The target is the RNA-binding protein Hfq from an unclassified cyanobacterium.

Target sequence: MELSPGIPSVRQLQAIIREQRLIELKLVVGEVLKGQLVWQDNLFLNLRSEGQSYMVSRLAIAYIQLL

Starting antibody Fv, numbered sequentially along each chain: VH: EVQLVESGGGLVQPGGSLRLSCAASGFTLSDYYMHWVRQAPGKGLEWVAYIDSELDKKYYADSVKGRFTISADTSKNTAYLQMNSLRAEDTAVYYCARDAPNYYGPDVYFDYWGQGTLVTVSS VL: DIQMTQSPSSLSASVGDRVTITCRASQSINNYLAWYQQKPGKAPKLLIYSTSNLQSGVPSRFSGSRSGTDFTLTISSLQPEDFATYYCQQFGPPLTVTFGQGTKVEIK

Backbone model:
Amino acid sequence: MELSPGIPSVRQLQAIIREQRLIELKLVVGEVLKGQLVWQDNLFLNLRSEGQSYMVSRLAIAYIQLL
Amino acid sequence: EVQLVESGGGLVQPGGSLRLSCAASGFTLSDYYMHWVRQAPGKGLEWVAYIDSELDKKYYADSVKGRFTISADTSKNTAYLQMNSLRAEDTAVYYCARDAPNYYGPDVYFDYWGQGTLVTVSS
Amino acid sequence: DIQMTQSPSSLSASVGDRVTITCRASQSINNYLAWYQQKPGKAPKLLIYSTSNLQSGVPSRFSGSRSGTDFTLTISSLQPEDFATYYCQQFGPPLTVTFGQGTKVEIK
Repeated sequence: MELSPGIPSVRQLQAIIREQRLIELKLVVGEVLKGQLVWQDNLFLNLRSEGQSYMVSRLAIAYIQLL
Repeated sequence: EVQLVESGGGLVQPGGSLRLSCAASGFTLSDYYMHWVRQAPGKGLEWVAYIDSELDKKYYADSVKGRFTISADTSKNTAYLQMNSLRAEDTAVYYCARDAPNYYGPDVYFDYWGQGTLVTVSS
Repeated sequence: DIQMTQSPSSLSASVGDRVTITCRASQSINNYLAWYQQKPGKAPKLLIYSTSNLQSGVPSRFSGSRSGTDFTLTISSLQPEDFATYYCQQFGPPLTVTFGQGTKVEIK
């Protein structure tokens, strides 16, 4: 399933990816991850945090804060 | 059928201004990222600017920052490049190019280009 | 900023020859590199995206590969219609698009 650029969240996340914005992900389990997004697909966001790469499920994210 | 048609090029004196247009057809402009890329006579390709017309975010090469403004009118399916304070080194063929959004990494590549419009900055 | 150094600047080859063109990035980069073909008086045409993916409609004699910071475009058997200038292109932070200087391929 391909992402649609007409979906507002996809478009915003793509801008965050291209700008290499520092962000904070709050996970529904309570953990907070801080880093930069590298890519996205229909299921995951790829976050680089402290030299480590995380594939974070979109469903696991409570909110995203732009820093 | 995807087409991009540039217009608005011509001869202008240093310090002058021109506005280029890139009329798009066969796709909805706001679904894509639109770029301007220029090529001085006998030289290579140089990226100039791009716009995310959905978010109204604009990005420029250092060589044109503060002098050029990229914009879009989604109702006319057209992108623009306003060029001010033109210099001799801005002489080039200006292409508009479409940045395909279906891959969501940081990758940027241009699947369609217009045929270009010539801008000549000369005394 | 990332510099893309393309080599050679020009080459001459015969129909049927294997041709290779190299772009070297000035620092470590991702696999997001594209190759374009440009014929005189025409706009560039996309050949390869993301290092090795062949664009639709591009002949299979074109291929792309990577070794470290060196990216290679290969034409396995040069054809008369392949006379052109070839450019590599990369997108890098912060939000810059960079092209190589170009390689002119001439048919003997």

All structures here are model-generated, and the binding effects are predicted by scoring them, not measured.

## Design 1: heavy-chain 33

Heavy-chain Tyr33Asp is predicted to impair binding. The CDR-H1 tyrosine lies against target Arg11 and Arg18, whereas the aspartate variant cannot be placed reliably. An acid looks sensible beside arginines, but the ring probably offers them a broad surface that a short carboxylate cannot replace. The starting design remains the parent sequence.

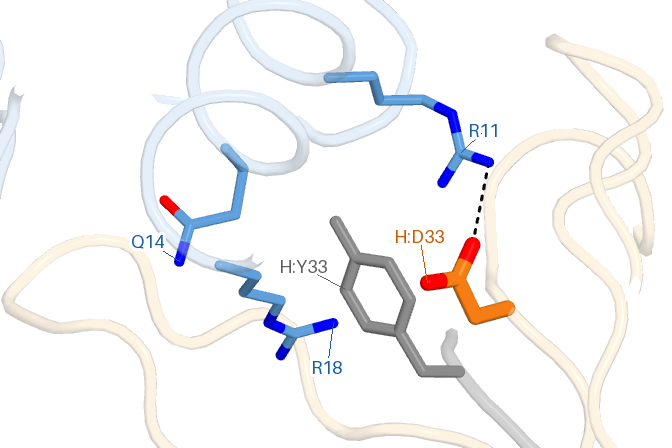
Heavy-chain Tyr33Asp with target Arg11, Gln14 and Arg18, showing the old side chain in gray, the new one in orange and target residues in blue. Each close-up shows one of several predicted models, with close polar atoms joined by dashes; the text goes by what most predictions agree on, which may be fewer bonds.

## Design 2: heavy-chain 104

Heavy-chain Tyr104Glu is predicted to be neutral. This CDR-H3 tyrosine only grazes target Leu3, Trp39 and Gln40, and glutamate just brushes Trp39, so there seems little to lose in this pose. Tyrosine stays.

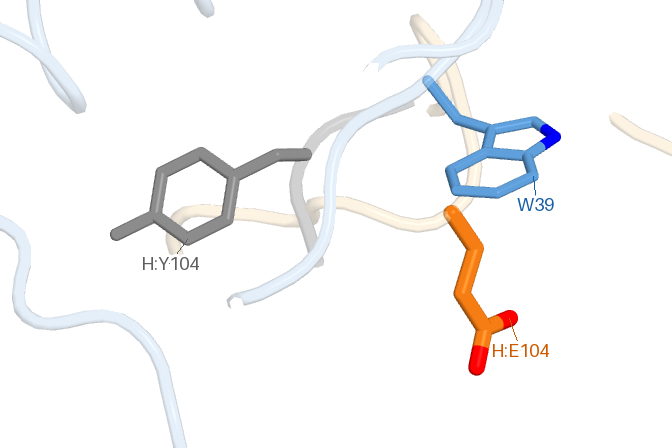
Heavy-chain Tyr104Glu near target Trp39, with the old binder superposed on the new pose.

## Design 3: heavy-chain 103 and light-chain 95

Heavy-chain Tyr103Met + light-chain Leu95Asn outperforms the parent sequence in silico. Where the tyrosine only skims target Gln14, methionine nestles among Leu3, Pro5, Val10, Arg11 and Gln14, and its backbone hydrogen-bonds to target Gln40. A flexible, nonpolar side chain plausibly suits this partly hydrophobic site. In CDR-L3, asparagine keeps leucine's contacts with target Arg18 and Glu19 and adds a main-chain hydrogen bond with the Arg18 backbone.

Nearby, the heavy-chain Asn102 backbone gains a bond to target Gln14 and light-chain Pro94 meets target Glu19. Against that, heavy-chain Asp107 loses its backbone bond to target Arg18, and heavy-chain Lys57 approaches the similarly charged target Arg21. This design alone cannot apportion the credit, and both mutations enter the parent sequence.

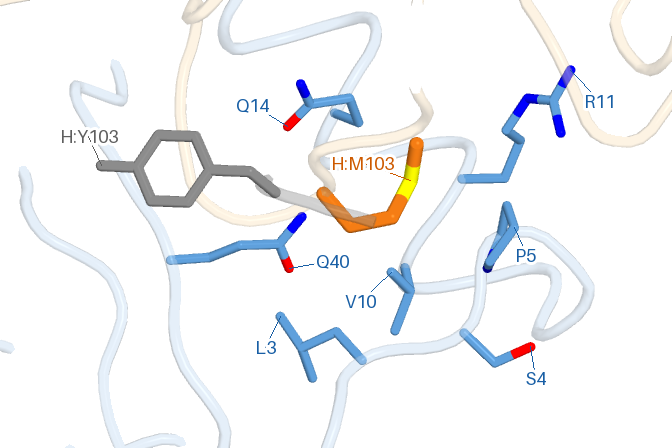
Heavy-chain Tyr103Met among target Leu3, Pro5, Val10, Arg11, Gln14 and Gln40, with the old binder superposed on the new pose.

## Design 4: heavy-chain 52

The predicted effect of heavy-chain Asp52Lys is negative. A CDR-H2 salt bridge to target Arg11 gives way to two neighboring positive charges. Arg11 pairs with heavy-chain Asp31 instead, but loses heavy-chain Ser30, Tyr33 and Leu55 as partners. Repulsion is the likely cost, and the mutation is dropped.

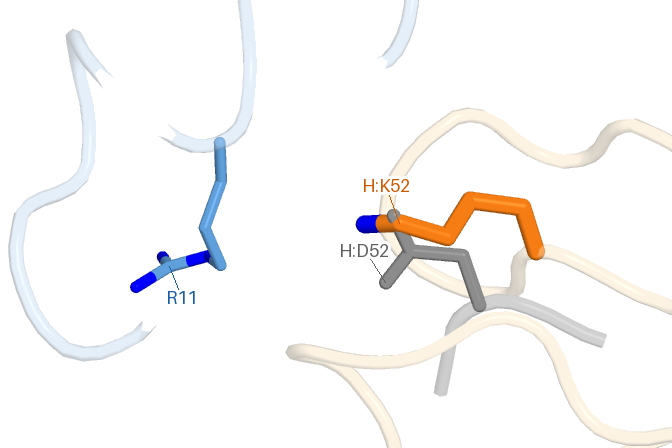
Heavy-chain Asp52Lys beside target Arg11.

## Design 5: heavy-chain 102

Heavy-chain Asn102Tyr is expected to give a weaker binder. The asparagine's backbone hydrogen-bonds to target Gln14, while tyrosine finds no lasting partner. Hydrogen bonds from heavy-chain Met103 to target Gln40 and from heavy-chain Tyr104 to target Leu3 also disappear. Since all involve backbone atoms, I suspect asparagine supports a CDR-H3 conformation that the bulky ring disturbs. Asparagine is retained.

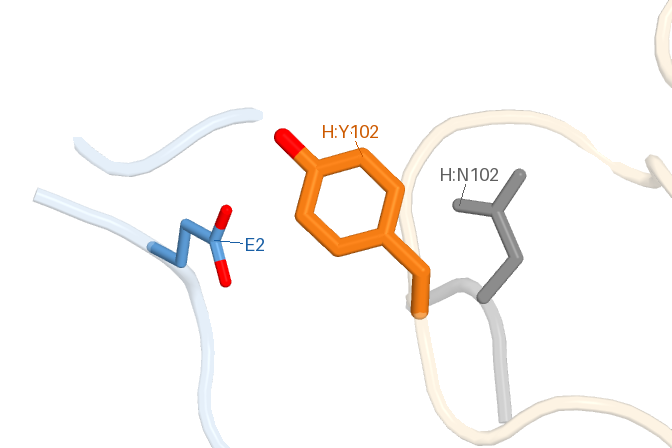
Heavy-chain Asn102Tyr with target Glu2.

## Design 6: light-chain 93

Light-chain Pro93Val leaves predicted binding essentially unchanged. Proline rests against target Gln20, and valine makes only glancing contact with it. This contact apparently contributes little, and the parent sequence keeps proline.

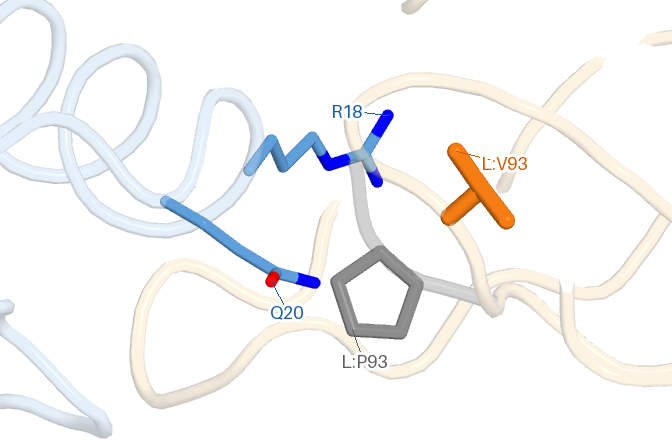
Light-chain Pro93Val near target Arg18 and Gln20.

## Design 7: heavy-chain 52 and 59

Heavy-chain Asp52Ser + Tyr59Arg performs about as well as the parent sequence in silico. Serine gives up the salt bridge to target Arg11, while arginine replaces tyrosine's hydrogen bond and packing with a salt bridge to target Glu19. As with Asp52Lys, Arg11 leaves heavy-chain Ser30, Tyr33 and Leu55 and pairs with Asp31. The mutations may offset each other, or serine may be tolerated because it brings no positive charge. Neither is adopted.

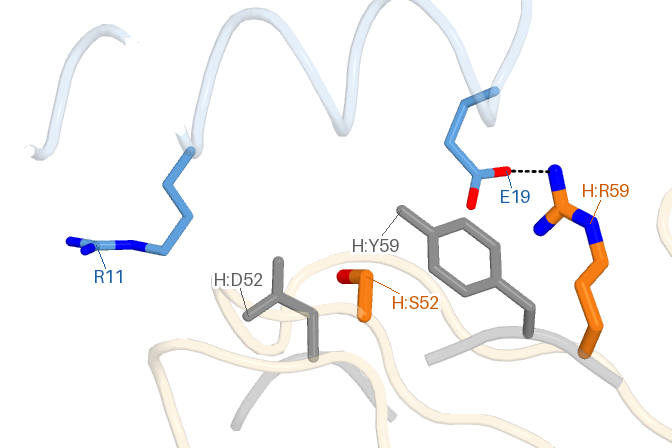
Heavy-chain Asp52Ser + Tyr59Arg with target Arg11 and Glu19.

## Design 8: light-chain 95

For light-chain Asn95Pro, the predicted effect is negligible. Proline still touches target Glu19 but loses both the packing and the backbone hydrogen bond with target Arg18, and light-chain Pro94 slips off Glu19. Asparagine stays, although its contacts appear dispensable.

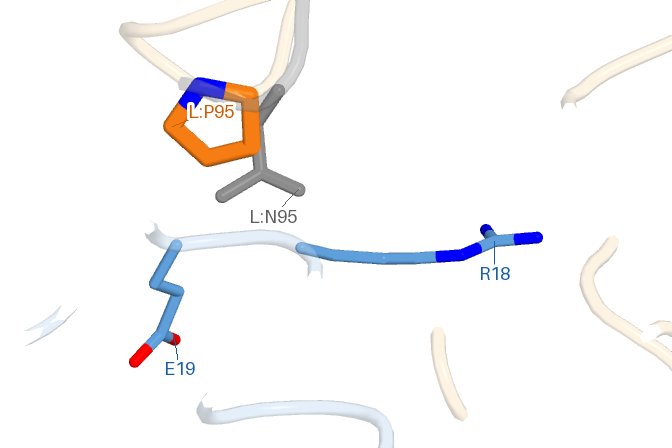
Light-chain Asn95Pro beside target Arg18 and Glu19.

## Design 9: light-chain 91

Light-chain Phe91Tyr is predicted to be neutral. Either ring lies against target Arg18, and the added hydroxyl hydrogen-bonds to that residue's backbone. Heavy-chain Asp107 regains its bond to Arg18, while light-chain Asn95 stops packing there. The new bonds may only repay the cost of desolvating polar groups. Phenylalanine is kept.

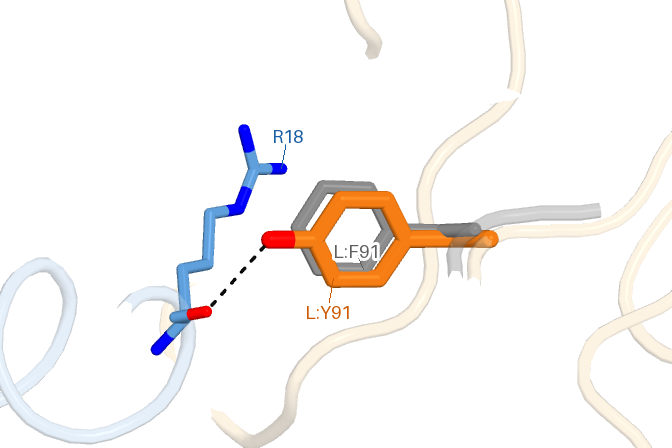
Light-chain Phe91Tyr against target Arg18.

## Design 10: heavy-chain 105

Heavy-chain Gly105Phe is predicted to improve binding. The backbone hydrogen bond to target Gln14 survives, and the new ring settles against Trp39 on a target strand. With no other contacts changing, the benefit most likely comes from covering aromatic surface that glycine cannot reach. The mutation joins the parent sequence.

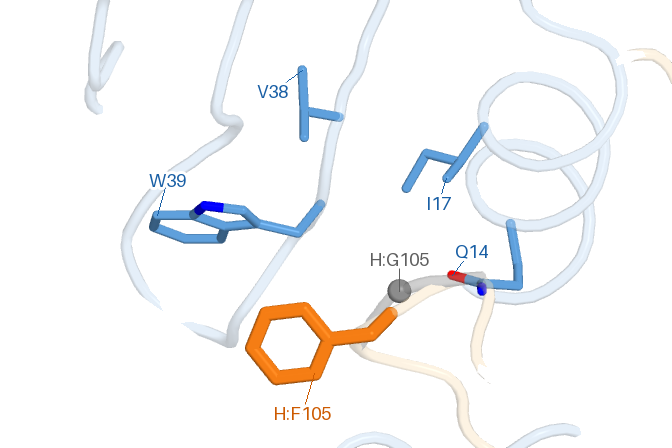
Heavy-chain Gly105Phe with target Gln14, Ile17, Val38 and Trp39.

## Design 11: heavy-chain 101

Heavy-chain Pro101Ala is predicted to be beneficial. Proline grazes target Pro5 and alanine grazes target Arg18, while heavy-chain Asp31 comes to rest against Pro5. These marginal contacts do not really explain the gain, though removing proline's constraint may let CDR-H3 sit more comfortably. Alanine is carried forward.

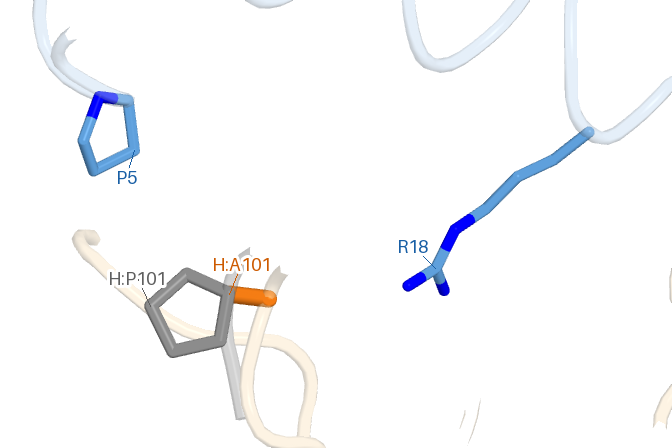
Heavy-chain Pro101Ala near target Pro5 and Arg18.

## Design 12: heavy-chain 103

Heavy-chain Met103Tyr underperforms the parent sequence in silico by a wide margin. Tyrosine now reaches the same target residues as methionine (Leu3, Pro5, Val10, Arg11 and Gln14), keeps the backbone bond to Gln40 and even adds a hydrogen bond to Arg11. However, heavy-chain Tyr33 loses target Arg11, and heavy-chain Tyr104 loses target Glu2.

The rigid ring may fit here only at its neighbors' expense. This reversion isolates position 103 and suggests that methionine drove much of the gain in design 3. Methionine stays.

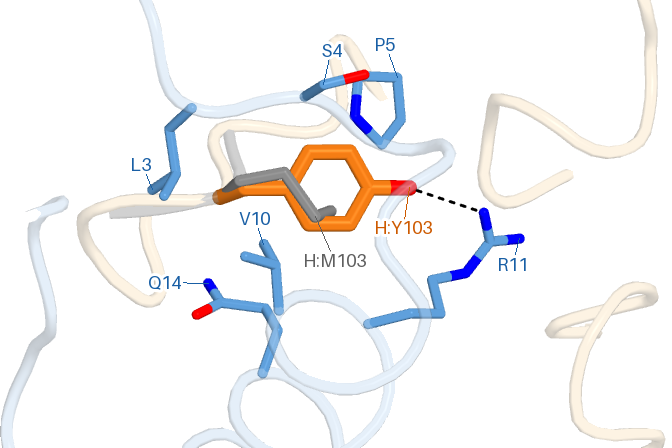
Heavy-chain Met103Tyr among target Leu3, Ser4, Pro5, Val10, Arg11 and Gln14.

## Design 13: heavy-chain 105

Heavy-chain Phe105Gly is predicted to be deleterious. Glycine preserves the backbone bond to target Gln14 but gives up the contact with Trp39. This mirrors design 10 and supports the ring as the source of that gain, so phenylalanine remains.

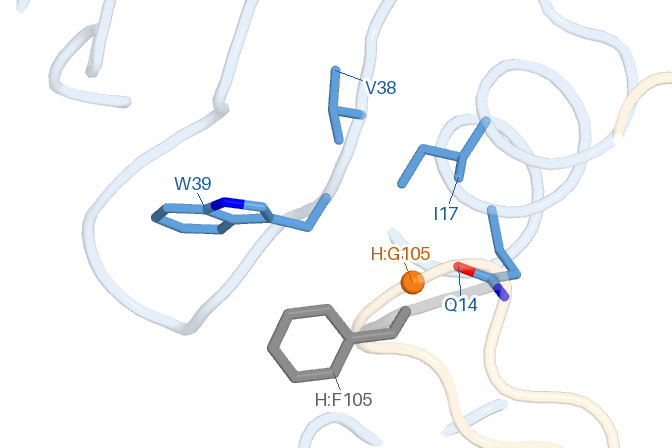
Heavy-chain Phe105Gly with target Gln14, Ile17, Val38 and Trp39.

## Design 14: heavy-chain 99

With heavy-chain Asp99Asn, the antibody is expected to be a much weaker binder. The CDR-H3 salt bridge to target Arg18 is reduced to a hydrogen bond, and heavy-chain Tyr104 loses target Glu2. The two side chains are nearly the same shape, so the penalty points to charge: Arg18, flanked by the antibody's aromatic rings, probably needs a counterion. Aspartate is retained.

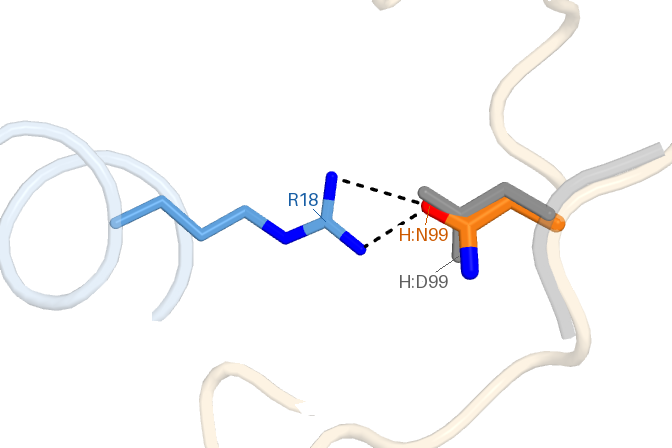
Heavy-chain Asp99Asn beside target Arg18.

## Design 15: heavy-chain 54

Heavy-chain Glu54Asp makes no appreciable difference in silico. Both acids lie against target Arg11, so side-chain length seems unimportant when the charge is preserved. The parent sequence keeps glutamate.

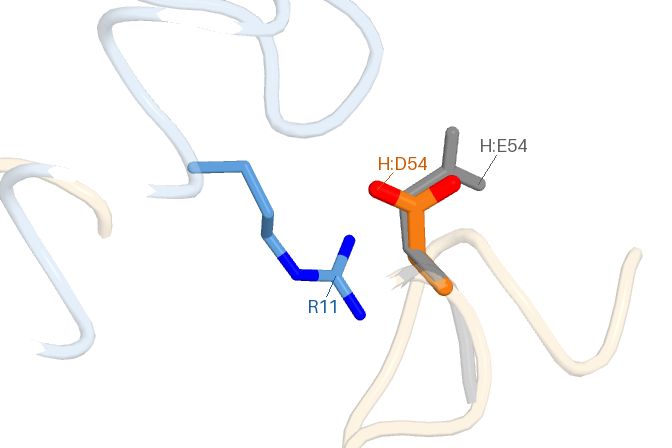
Heavy-chain Glu54Asp beside target Arg11.

## Design 16: heavy-chain 106

Heavy-chain Pro106Ile is predicted to impair binding. Both side chains contact target Ile17, but heavy-chain Tyr104 again loses target Glu2. The local packing does not explain the result; proline may help hold the loop in shape. The mutation is not kept.

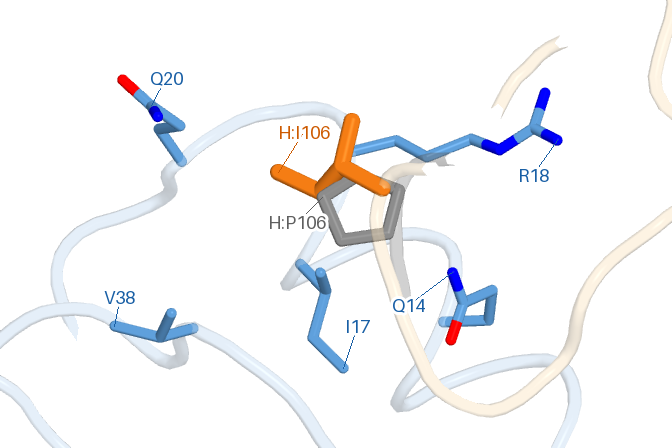
Heavy-chain Pro106Ile with target Gln14, Ile17, Arg18, Gln20 and Val38.

## What the predictions favor

The best sequence is that of design 11, carrying heavy-chain Pro101Ala + Tyr103Met + Gly105Phe and light-chain Leu95Asn. It far outperforms the starting antibody in silico, and its interface is modelled with confidence.

Final sequence: VH: EVQLVESGGGLVQPGGSLRLSCAASGFTLSDYYMHWVRQAPGKGLEWVAYIDSELDKKYYADSVKGRFTISADTSKNTAYLQMNSLRAEDTAVYYCARDAANMYFPDVYFDYWGQGTLVTVSS VL: DIQMTQSPSSLSASVGDRVTITCRASQSINNYLAWYQQKPGKAPKLLIYSTSNLQSGVPSRFSGSRSGTDFTLTISSLQPEDFATYYCQQFGPPNTVTFGQGTKVEIK

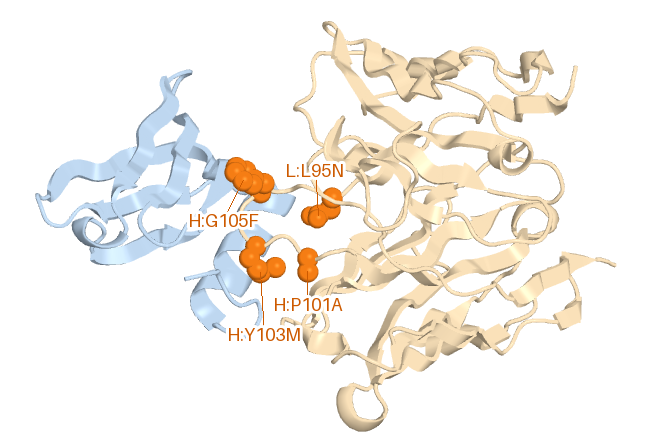
The final complex, with the target in pale blue, the antibody in pale orange and the side chains that differ from the start as orange spheres.

The predictions favor a binder that meets the target's helical arginines with both acids and aromatic rings. Target Arg18 wants a negative charge at heavy-chain 99 and accepts either phenylalanine or tyrosine at light-chain 91. Heavy-chain Tyr33 contacts both Arg18 and Arg11, and the latter sits beside heavy-chain Asp52 and either acid at 54.

The clearest predicted gains come from nonpolar packing by CDR-H3: flexible methionine at heavy-chain 103 against target Leu3, Pro5 and Val10, and phenylalanine at 105 against target Trp39. Heavy-chain Ala101, Asn102 and Pro106 are also preferred, perhaps for loop shape. In this setting heavy-chain Tyr104, initially marginal, engages target Glu2, Leu3, Gln40 and Asp41. Light-chain 93 and 95 appear more permissive.

In the heavy chain, the predictions argue against neutralizing Asp99, putting a positive charge at 52, trading Tyr33 for a short acid, placing tyrosine at 102 or 103, or stripping the ring from 105. An extra hydrogen bond is not enough to improve predicted binding, especially if it disturbs the surrounding packing.